# A nanobody against a bacterial BamD-like protein

Target, an outer membrane lipoprotein BamD-like domain-containing protein: MRRTIDSTGGLAAAMLLFVTLSAAGCTGDKPKELLETAEFEERQMNLPHAKQLYEELVRQYPTSPEANTARARLAKLNRD

Starting nanobody: EVQLVESGGGLVQAGGSLRLSCVASGITGSIKLWAWYRQPPGNERDWVATILDGVTVYADSVKGRFTVSRDNAKNTLYLQMNSLEPEDTATYYCWDQKTDIWGQGTLVTVSS

This is the structural model for those sequences.
């Protein structure tokens, strides 16, 4: 089992296809899945990828409740 | 019994100021993540501002004119709106992560 939460290439539309690692019932809600994946990447200190996922969440789902966390995390990461 | 209530809206002339309040009641503990949204007449709801643990983020259209703040002891969120413009006319809603509900909204009308 591998982390497949990268937004590699044409898999942006299929990014959710590969959130199947752990398959922990986080499927079905794209803003929530993006947030959880970004937070996981941040905890693993993969900061460039975490920022990319937070940015994607804000861009694709700007009015979602999850975007609020992403905005705040981005603001903190960009200051550090 | 969990409620989220916005207040402070009204009619104001362009260039004026208003302060909105949002009170969360019926909860225990503090709220760390809040946001303001607005819905202009006949349009979709837009994001306005977010605050998480003192970190604030604003939509480009309001940056420099609006300031969000909070009072954790009262579970109250504020939005200070300065230099209001007619395009700021909207129903303003607050949201917080802990309750995960939306308030009823407070109408702000900015006349030219």
């Amino acid at each position: 089992m591998r982390r497949t939460i990268d937004s590699t290439g044409g898999l942006a539309a299929a990014m959710l296809l590969f959130v199947t690692l752990s398959a922990a019932g986080c499927t079905g809600d794209k803003p929530k899945e993006l947030l959880e994946t970004a937070e996981f990447e941040e905890r693993q200190m993969n900061l460039p990828h975490a920022k990319q996922l937070y940015e994607e969440l804000v861009r694709q789902y700007p009015t979602s409740p999850e975007a609020n966390t992403a905005r705040a995390r981005l603001a903190k990461l960009n200051r550090d | 019994e969990v409620q989220l209530v916005e207040s402070g809206g009204g009619l104001v002339q362009a260039g004026g100021s208003l302060r909105l309040s949002c009170v969360a009641s019926g909860i225990t503990g503090s709220i760390k993540l809040w946001a303001w949204y607005r819905q202009p007449p006949g349009n979709e709801r837009d994001w306005v501002a977010t605050i998480l643990d003192g970190v604030t983020v604003y939509a480009d259209s309001v940056k420099g004119r609006f300031t969000v703040s909070r009072d954790n002891a009262k579970n109250t969120l504020y939005l200070q709106m300065n230099s209001l413009e007619p395009e700021d006319t909207a129903t303003y809603y607050c949201w917080d992560q802990k309750t995960d509900i939306w308030g009823q909204g407070t109408l702000v009308t900015v006349s030219s």

The site runs from a target loop, Pro62 to Ser64, along the helical stretch from Pro65 to Lys76 and on to Arg79. Numbering is sequential along each chain, with no antibody scheme applied. All structures are computed, and every verdict on binding is a prediction drawn from a modeled interface. Each candidate mutates the incumbent, the best design so far, and is compared with it.

## CDR1 and CDR2 along the helix

Problem. How does V57D, in the binder's CDR2, fare?

Solution. The calculation strongly disfavors it. Val57 rests against target Arg71, but with Asp57 the complex cannot be modeled reliably. Although aspartate could pair with arginine, this spot probably needs nonpolar contact with the arginine's stem.

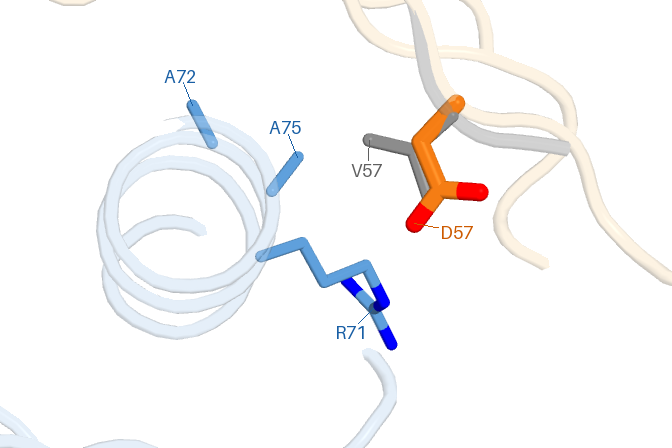
V57D near target Arg71, Ala72 and Ala75, with the old side chain gray, the new one orange and target residues blue. Only one of the repeated predictions is pictured each time, with dashes for its possible hydrogen bonds; some don't hold up in repeat predictions, and the text doesn't count them.

Problem. What follows from L33Y in CDR1?

Solution. It is heavily disfavored. Leu33 lies against target Asn68 and Thr69, whereas the tyrosine version finds no dependable binding position. A rigid ring may not fit the space that leucine fills.

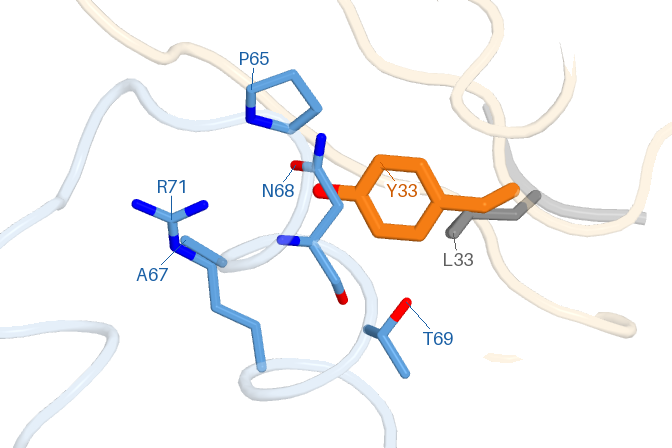
L33Y overlaid on the incumbent's pose, near target Pro65, Asn68 and Thr69.

Problem. What does V55I do in CDR2?

Solution. The calculation favors it, and it becomes the incumbent. Both valine and isoleucine lean on target Lys76. The extra carbon plausibly covers more of the lysine's hydrocarbon stem.

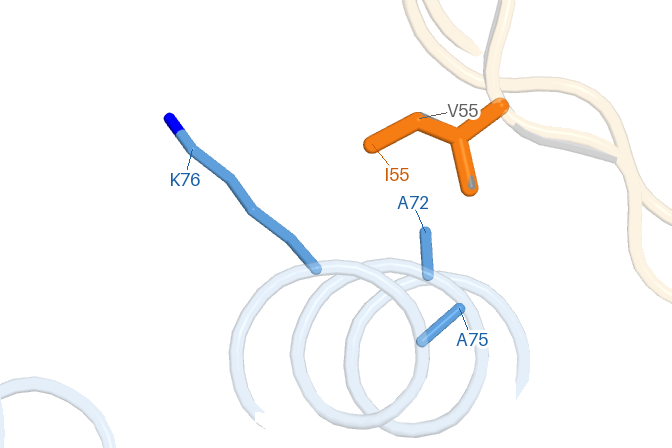
V55I beside target Ala72, Ala75 and Lys76.

Problem. How does L33I, an exchange of isomers in CDR1, compare?

Solution. It is strongly disfavored. The model no longer places the binder with confidence, so Leu33's contacts with target Asn68 and Thr69 have no clear replacement. Isoleucine branches closer to the backbone, which suggests that shape matters beyond hydrophobicity.

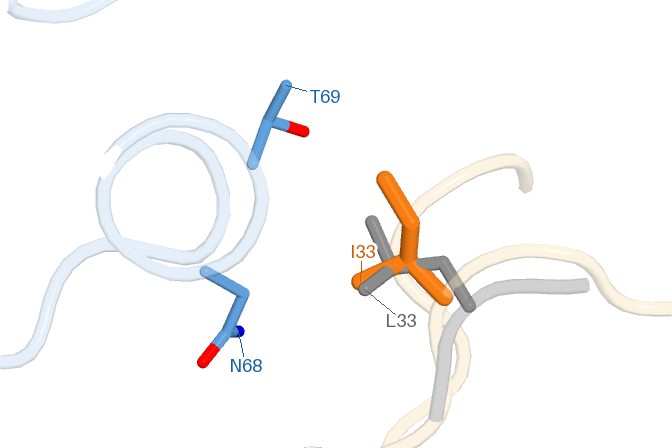
L33I superimposed on the incumbent's pose, beside target Asn68 and Thr69.

Problem. What comes of L33R/T50S, spanning CDR1 and CDR2?

Solution. The pair is sharply disfavored, and its docking is uncertain. In the incumbent, Leu33 and Thr50 both touch target Asn68, and Thr50 also hydrogen-bonds to it. Arginine adds length and charge, while serine keeps the hydroxyl but drops a methyl group. Either could be responsible.

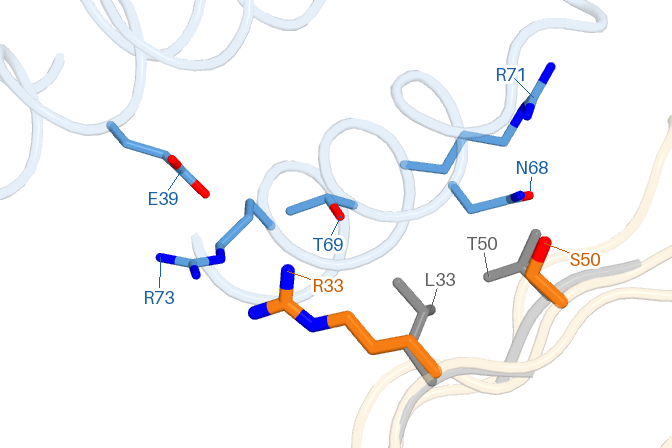
L33R/T50S overlaid on the incumbent's pose, near target Asn68, Thr69 and Arg71.

Problem. How does CDR2 respond to I55T?

Solution. The calculation disfavors it by a wide margin. Ile55 sits against target Lys76, but Thr55 yields no trustworthy complex. Threonine resembles the original valine in shape, so its polar hydroxyl is the likely liability.

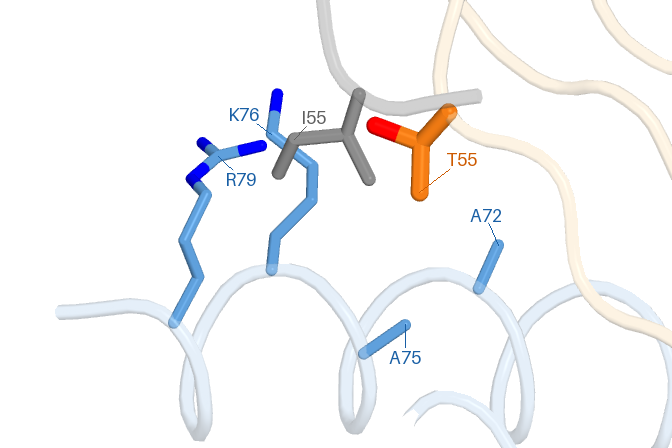
I55T near target Ala75, Lys76 and Arg79.

## Around target Asn68

Problem. What is the effect of W95F in CDR3?

Solution. It is strongly disfavored. Trp95 covers target Pro65 and Asn68, and with phenylalanine the binding arrangement becomes doubtful. The smaller ring probably cannot span the same surface.

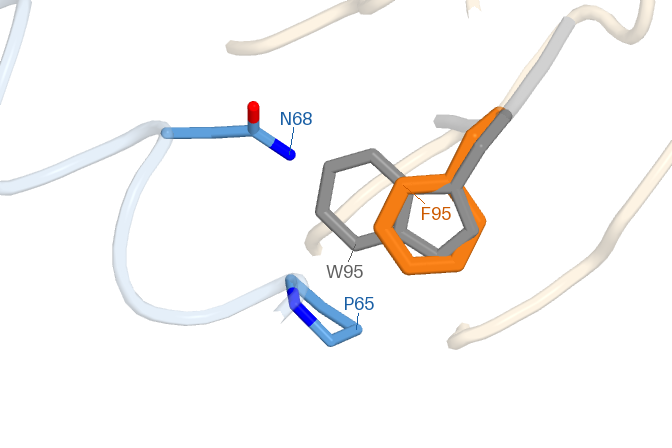
W95F beside target Pro65 and Asn68.

Problem. And T50L in CDR2?

Solution. The calculation weighs heavily against it, giving no reliable placement. Thr50 both nestles against target Asn68 and hydrogen-bonds to it. Leucine lacks the hydroxyl and adds bulk, and either difference might upset that fit.

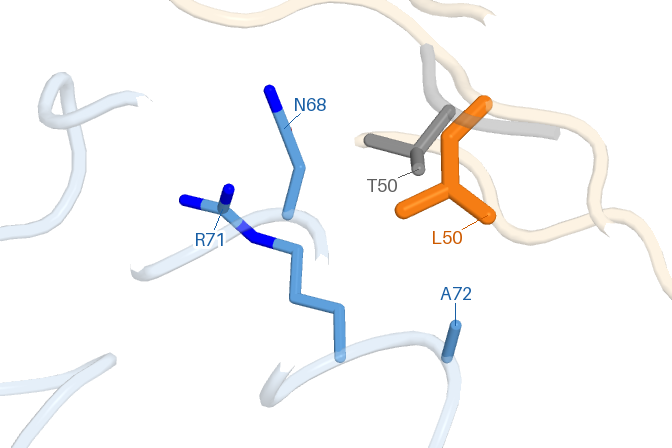
T50L near target Asn68, Arg71 and Ala72.

## The CDR2 turn and CDR3

Problem. What happens when L52E/G54D puts acidic residues into CDR2?

Solution. The pair is favored and is carried forward. Glu52 keeps the contact Leu52 makes with target Ala72. Gly54 has no stable partner, whereas Asp54 forms a salt bridge with target Arg79. The binder's unchanged Gln97 also gains a hydrogen bond to target Thr69. Negative charge plausibly suits this basic end of the helix, though neither mutation can be credited alone.

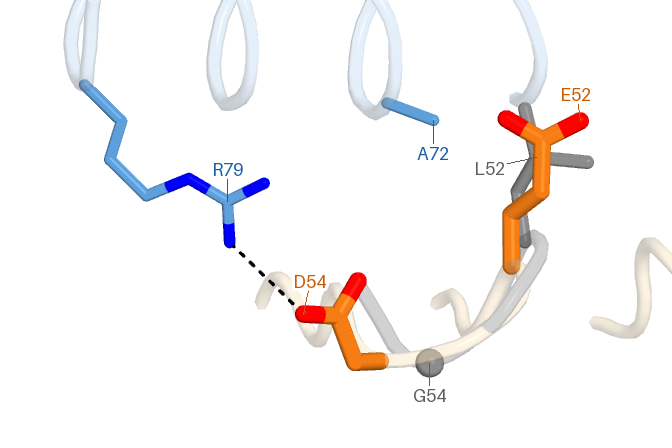
L52E/G54D with target Ala72 and Arg79.

Problem. Where does Q97K, in CDR3, leave the design?

Solution. The calculation favors it, making it the new incumbent. Lys97 hydrogen-bonds to target Thr69 just as Gln97 does, so the contacts do not explain the gain. Attraction to nearby target Glu39 is conceivable, but no salt bridge is modeled.

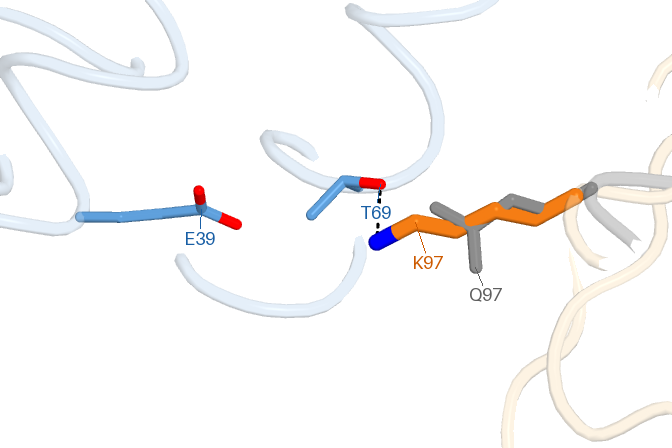
Q97K with target Glu39 and Thr69.

Problem. What does D100N change in CDR3?

Solution. The calculation has no real preference, so Asp100 stays. The aspartate makes no lasting contact, and asparagine only grazes target Pro65. Charge seems to matter little at this edge of the interface.

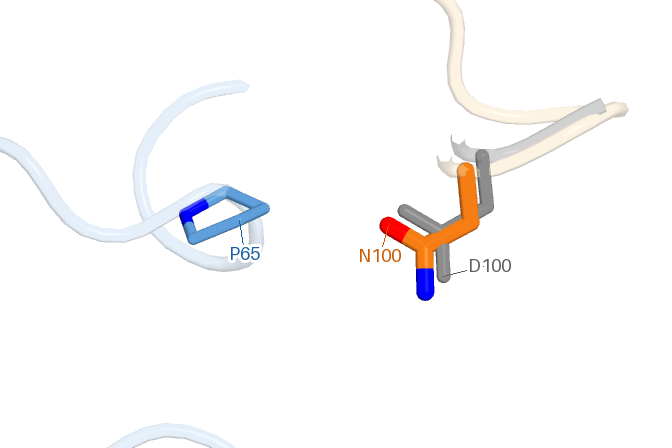
D100N near target Pro65.

Problem. What about D53G in CDR2?

Solution. It is neither favored nor disfavored, and the incumbent stands. Neither Asp53 nor Gly53 engages the target consistently, which probably explains why the side chain is dispensable.

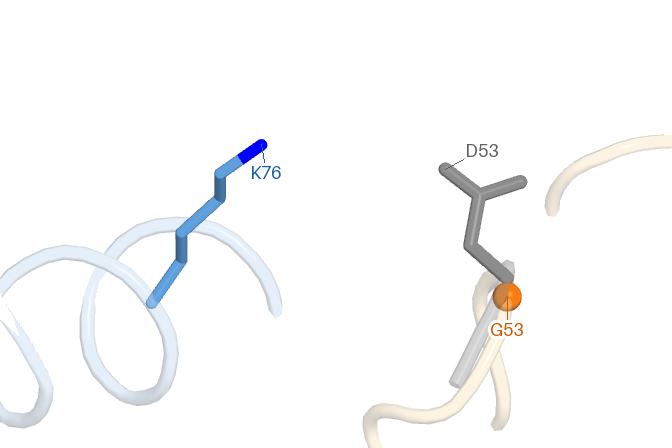
D53G near target Lys76.

## CDR1 together with the other loops

Problem. How does L33F/E52S, in CDR1 and CDR2, perform?

Solution. It is strongly disfavored, with no well-defined complex. The incumbent sets Leu33 against target Asn68 and Thr69, and Glu52 against target Ala72. Phenylalanine may fit poorly, as tyrosine seems to, but serine also gives up reach and charge, so the cause remains open.

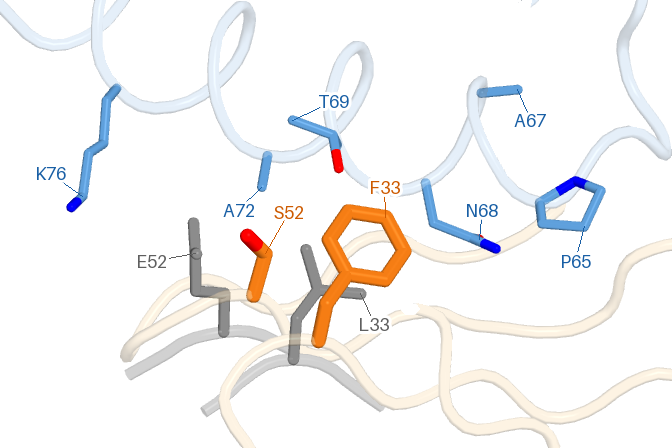
L33F/E52S superimposed on the incumbent's pose, near target Asn68, Thr69 and Ala72.

Problem. What results from L33F/K97T, in CDR1 and CDR3?

Solution. The calculation sharply disfavors it and cannot settle the binder's position. Leu33 and Lys97 both meet target Thr69, and threonine may be too short to keep the lysine's hydrogen bond. Phe33 is shared with the previous candidate, which casts suspicion on it without isolating it.

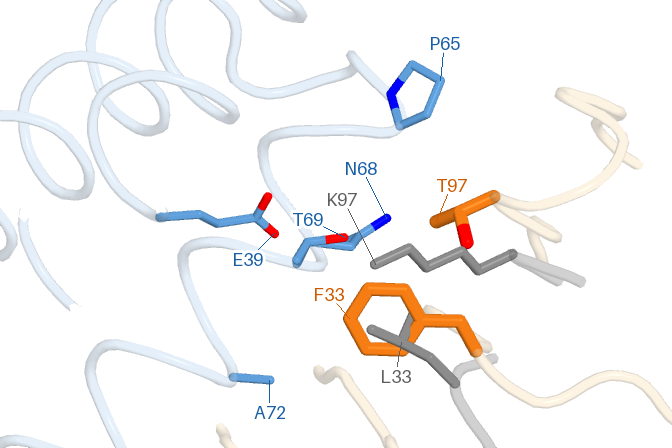
L33F/K97T near target Glu39, Asn68 and Thr69.

Problem. What is the effect of A35I/V57I, enlarging side chains in CDR1 and CDR2?

Solution. This pair is heavily disfavored, and its docking is unreliable. Ala35 only brushes target Asn68, while Val57 lies on target Arg71. Ile35 might crowd the residues gathered around Asn68, but Ile57 could also be at fault.

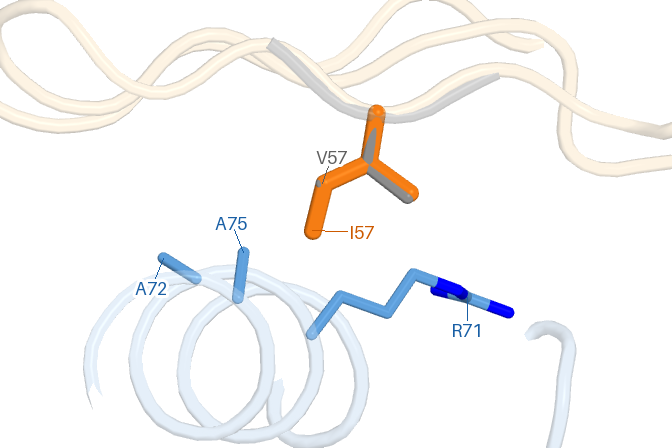
V57I overlaid on the incumbent's pose, near target Arg71, Ala72 and Ala75.

Problem. How does L33I/D54E, in CDR1 and CDR2, compare?

Solution. It is disfavored by the calculation, and the incumbent remains. Ile33 retains contact with target Thr69 but loses Asn68, in keeping with the poor showing of L33I alone. Glu54 gives up Asp54's salt bridge to target Arg79 despite having the same charge. Both losses may contribute.

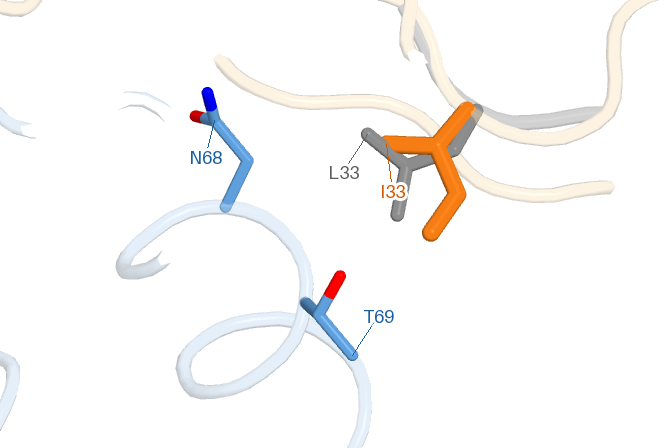
L33I beside target Asn68 and Thr69.

## The whole interface

The best design carries L52E/G54D/V55I/Q97K. The calculation strongly favors it over the starting nanobody and models its interface confidently.

Final sequence: EVQLVESGGGLVQAGGSLRLSCVASGITGSIKLWAWYRQPPGNERDWVATIEDDITVYADSVKGRFTVSRDNAKNTLYLQMNSLEPEDTATYYCWDKKTDIWGQGTLVTVSS

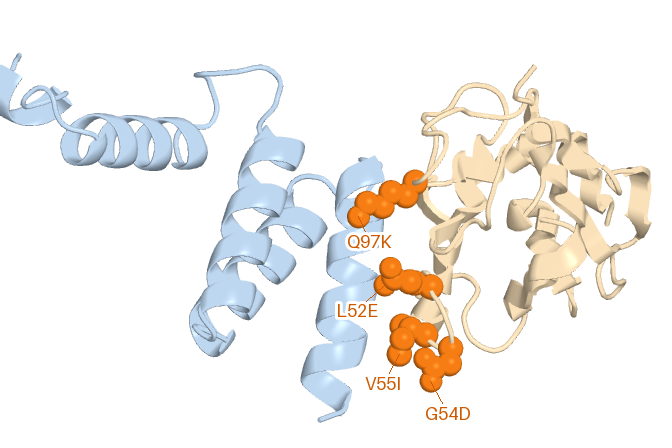
The final complex, with the target pale blue, the binder pale orange and side chains that differ from the start as orange spheres.

The predictions favor a close fit around target Asn68. The binder's Thr50 and framework residues Tyr37 and Trp47 hydrogen-bond to it, while Leu33 and Trp95 press against it. Tyr37 also bonds to the backbone of target Thr63 and Ser64, and Trp47 touches target Arg71, though neither framework residue is varied here. The preferred side chains are leucine at binder position 33, a small hydroxyl-bearing threonine at 50 and tryptophan's broad ring at 95.

Along the helix, the predictions favor nonpolar contact with the target's basic side chains: Val57 on Arg71 and Ile55 on Lys76. At the margins they favor charge, with Glu52 on target Ala72 and Asp54 bridging to target Arg79, taken as a pair, and Lys97 bonding to target Thr69. Binder positions 53 and 100 appear tolerant.

The changes to avoid, by these predictions, are replacing Leu33 even with its isomer, shrinking Trp95, putting leucine at 50, enlarging 35 and 57 together, and placing polar groups at 55 or 57.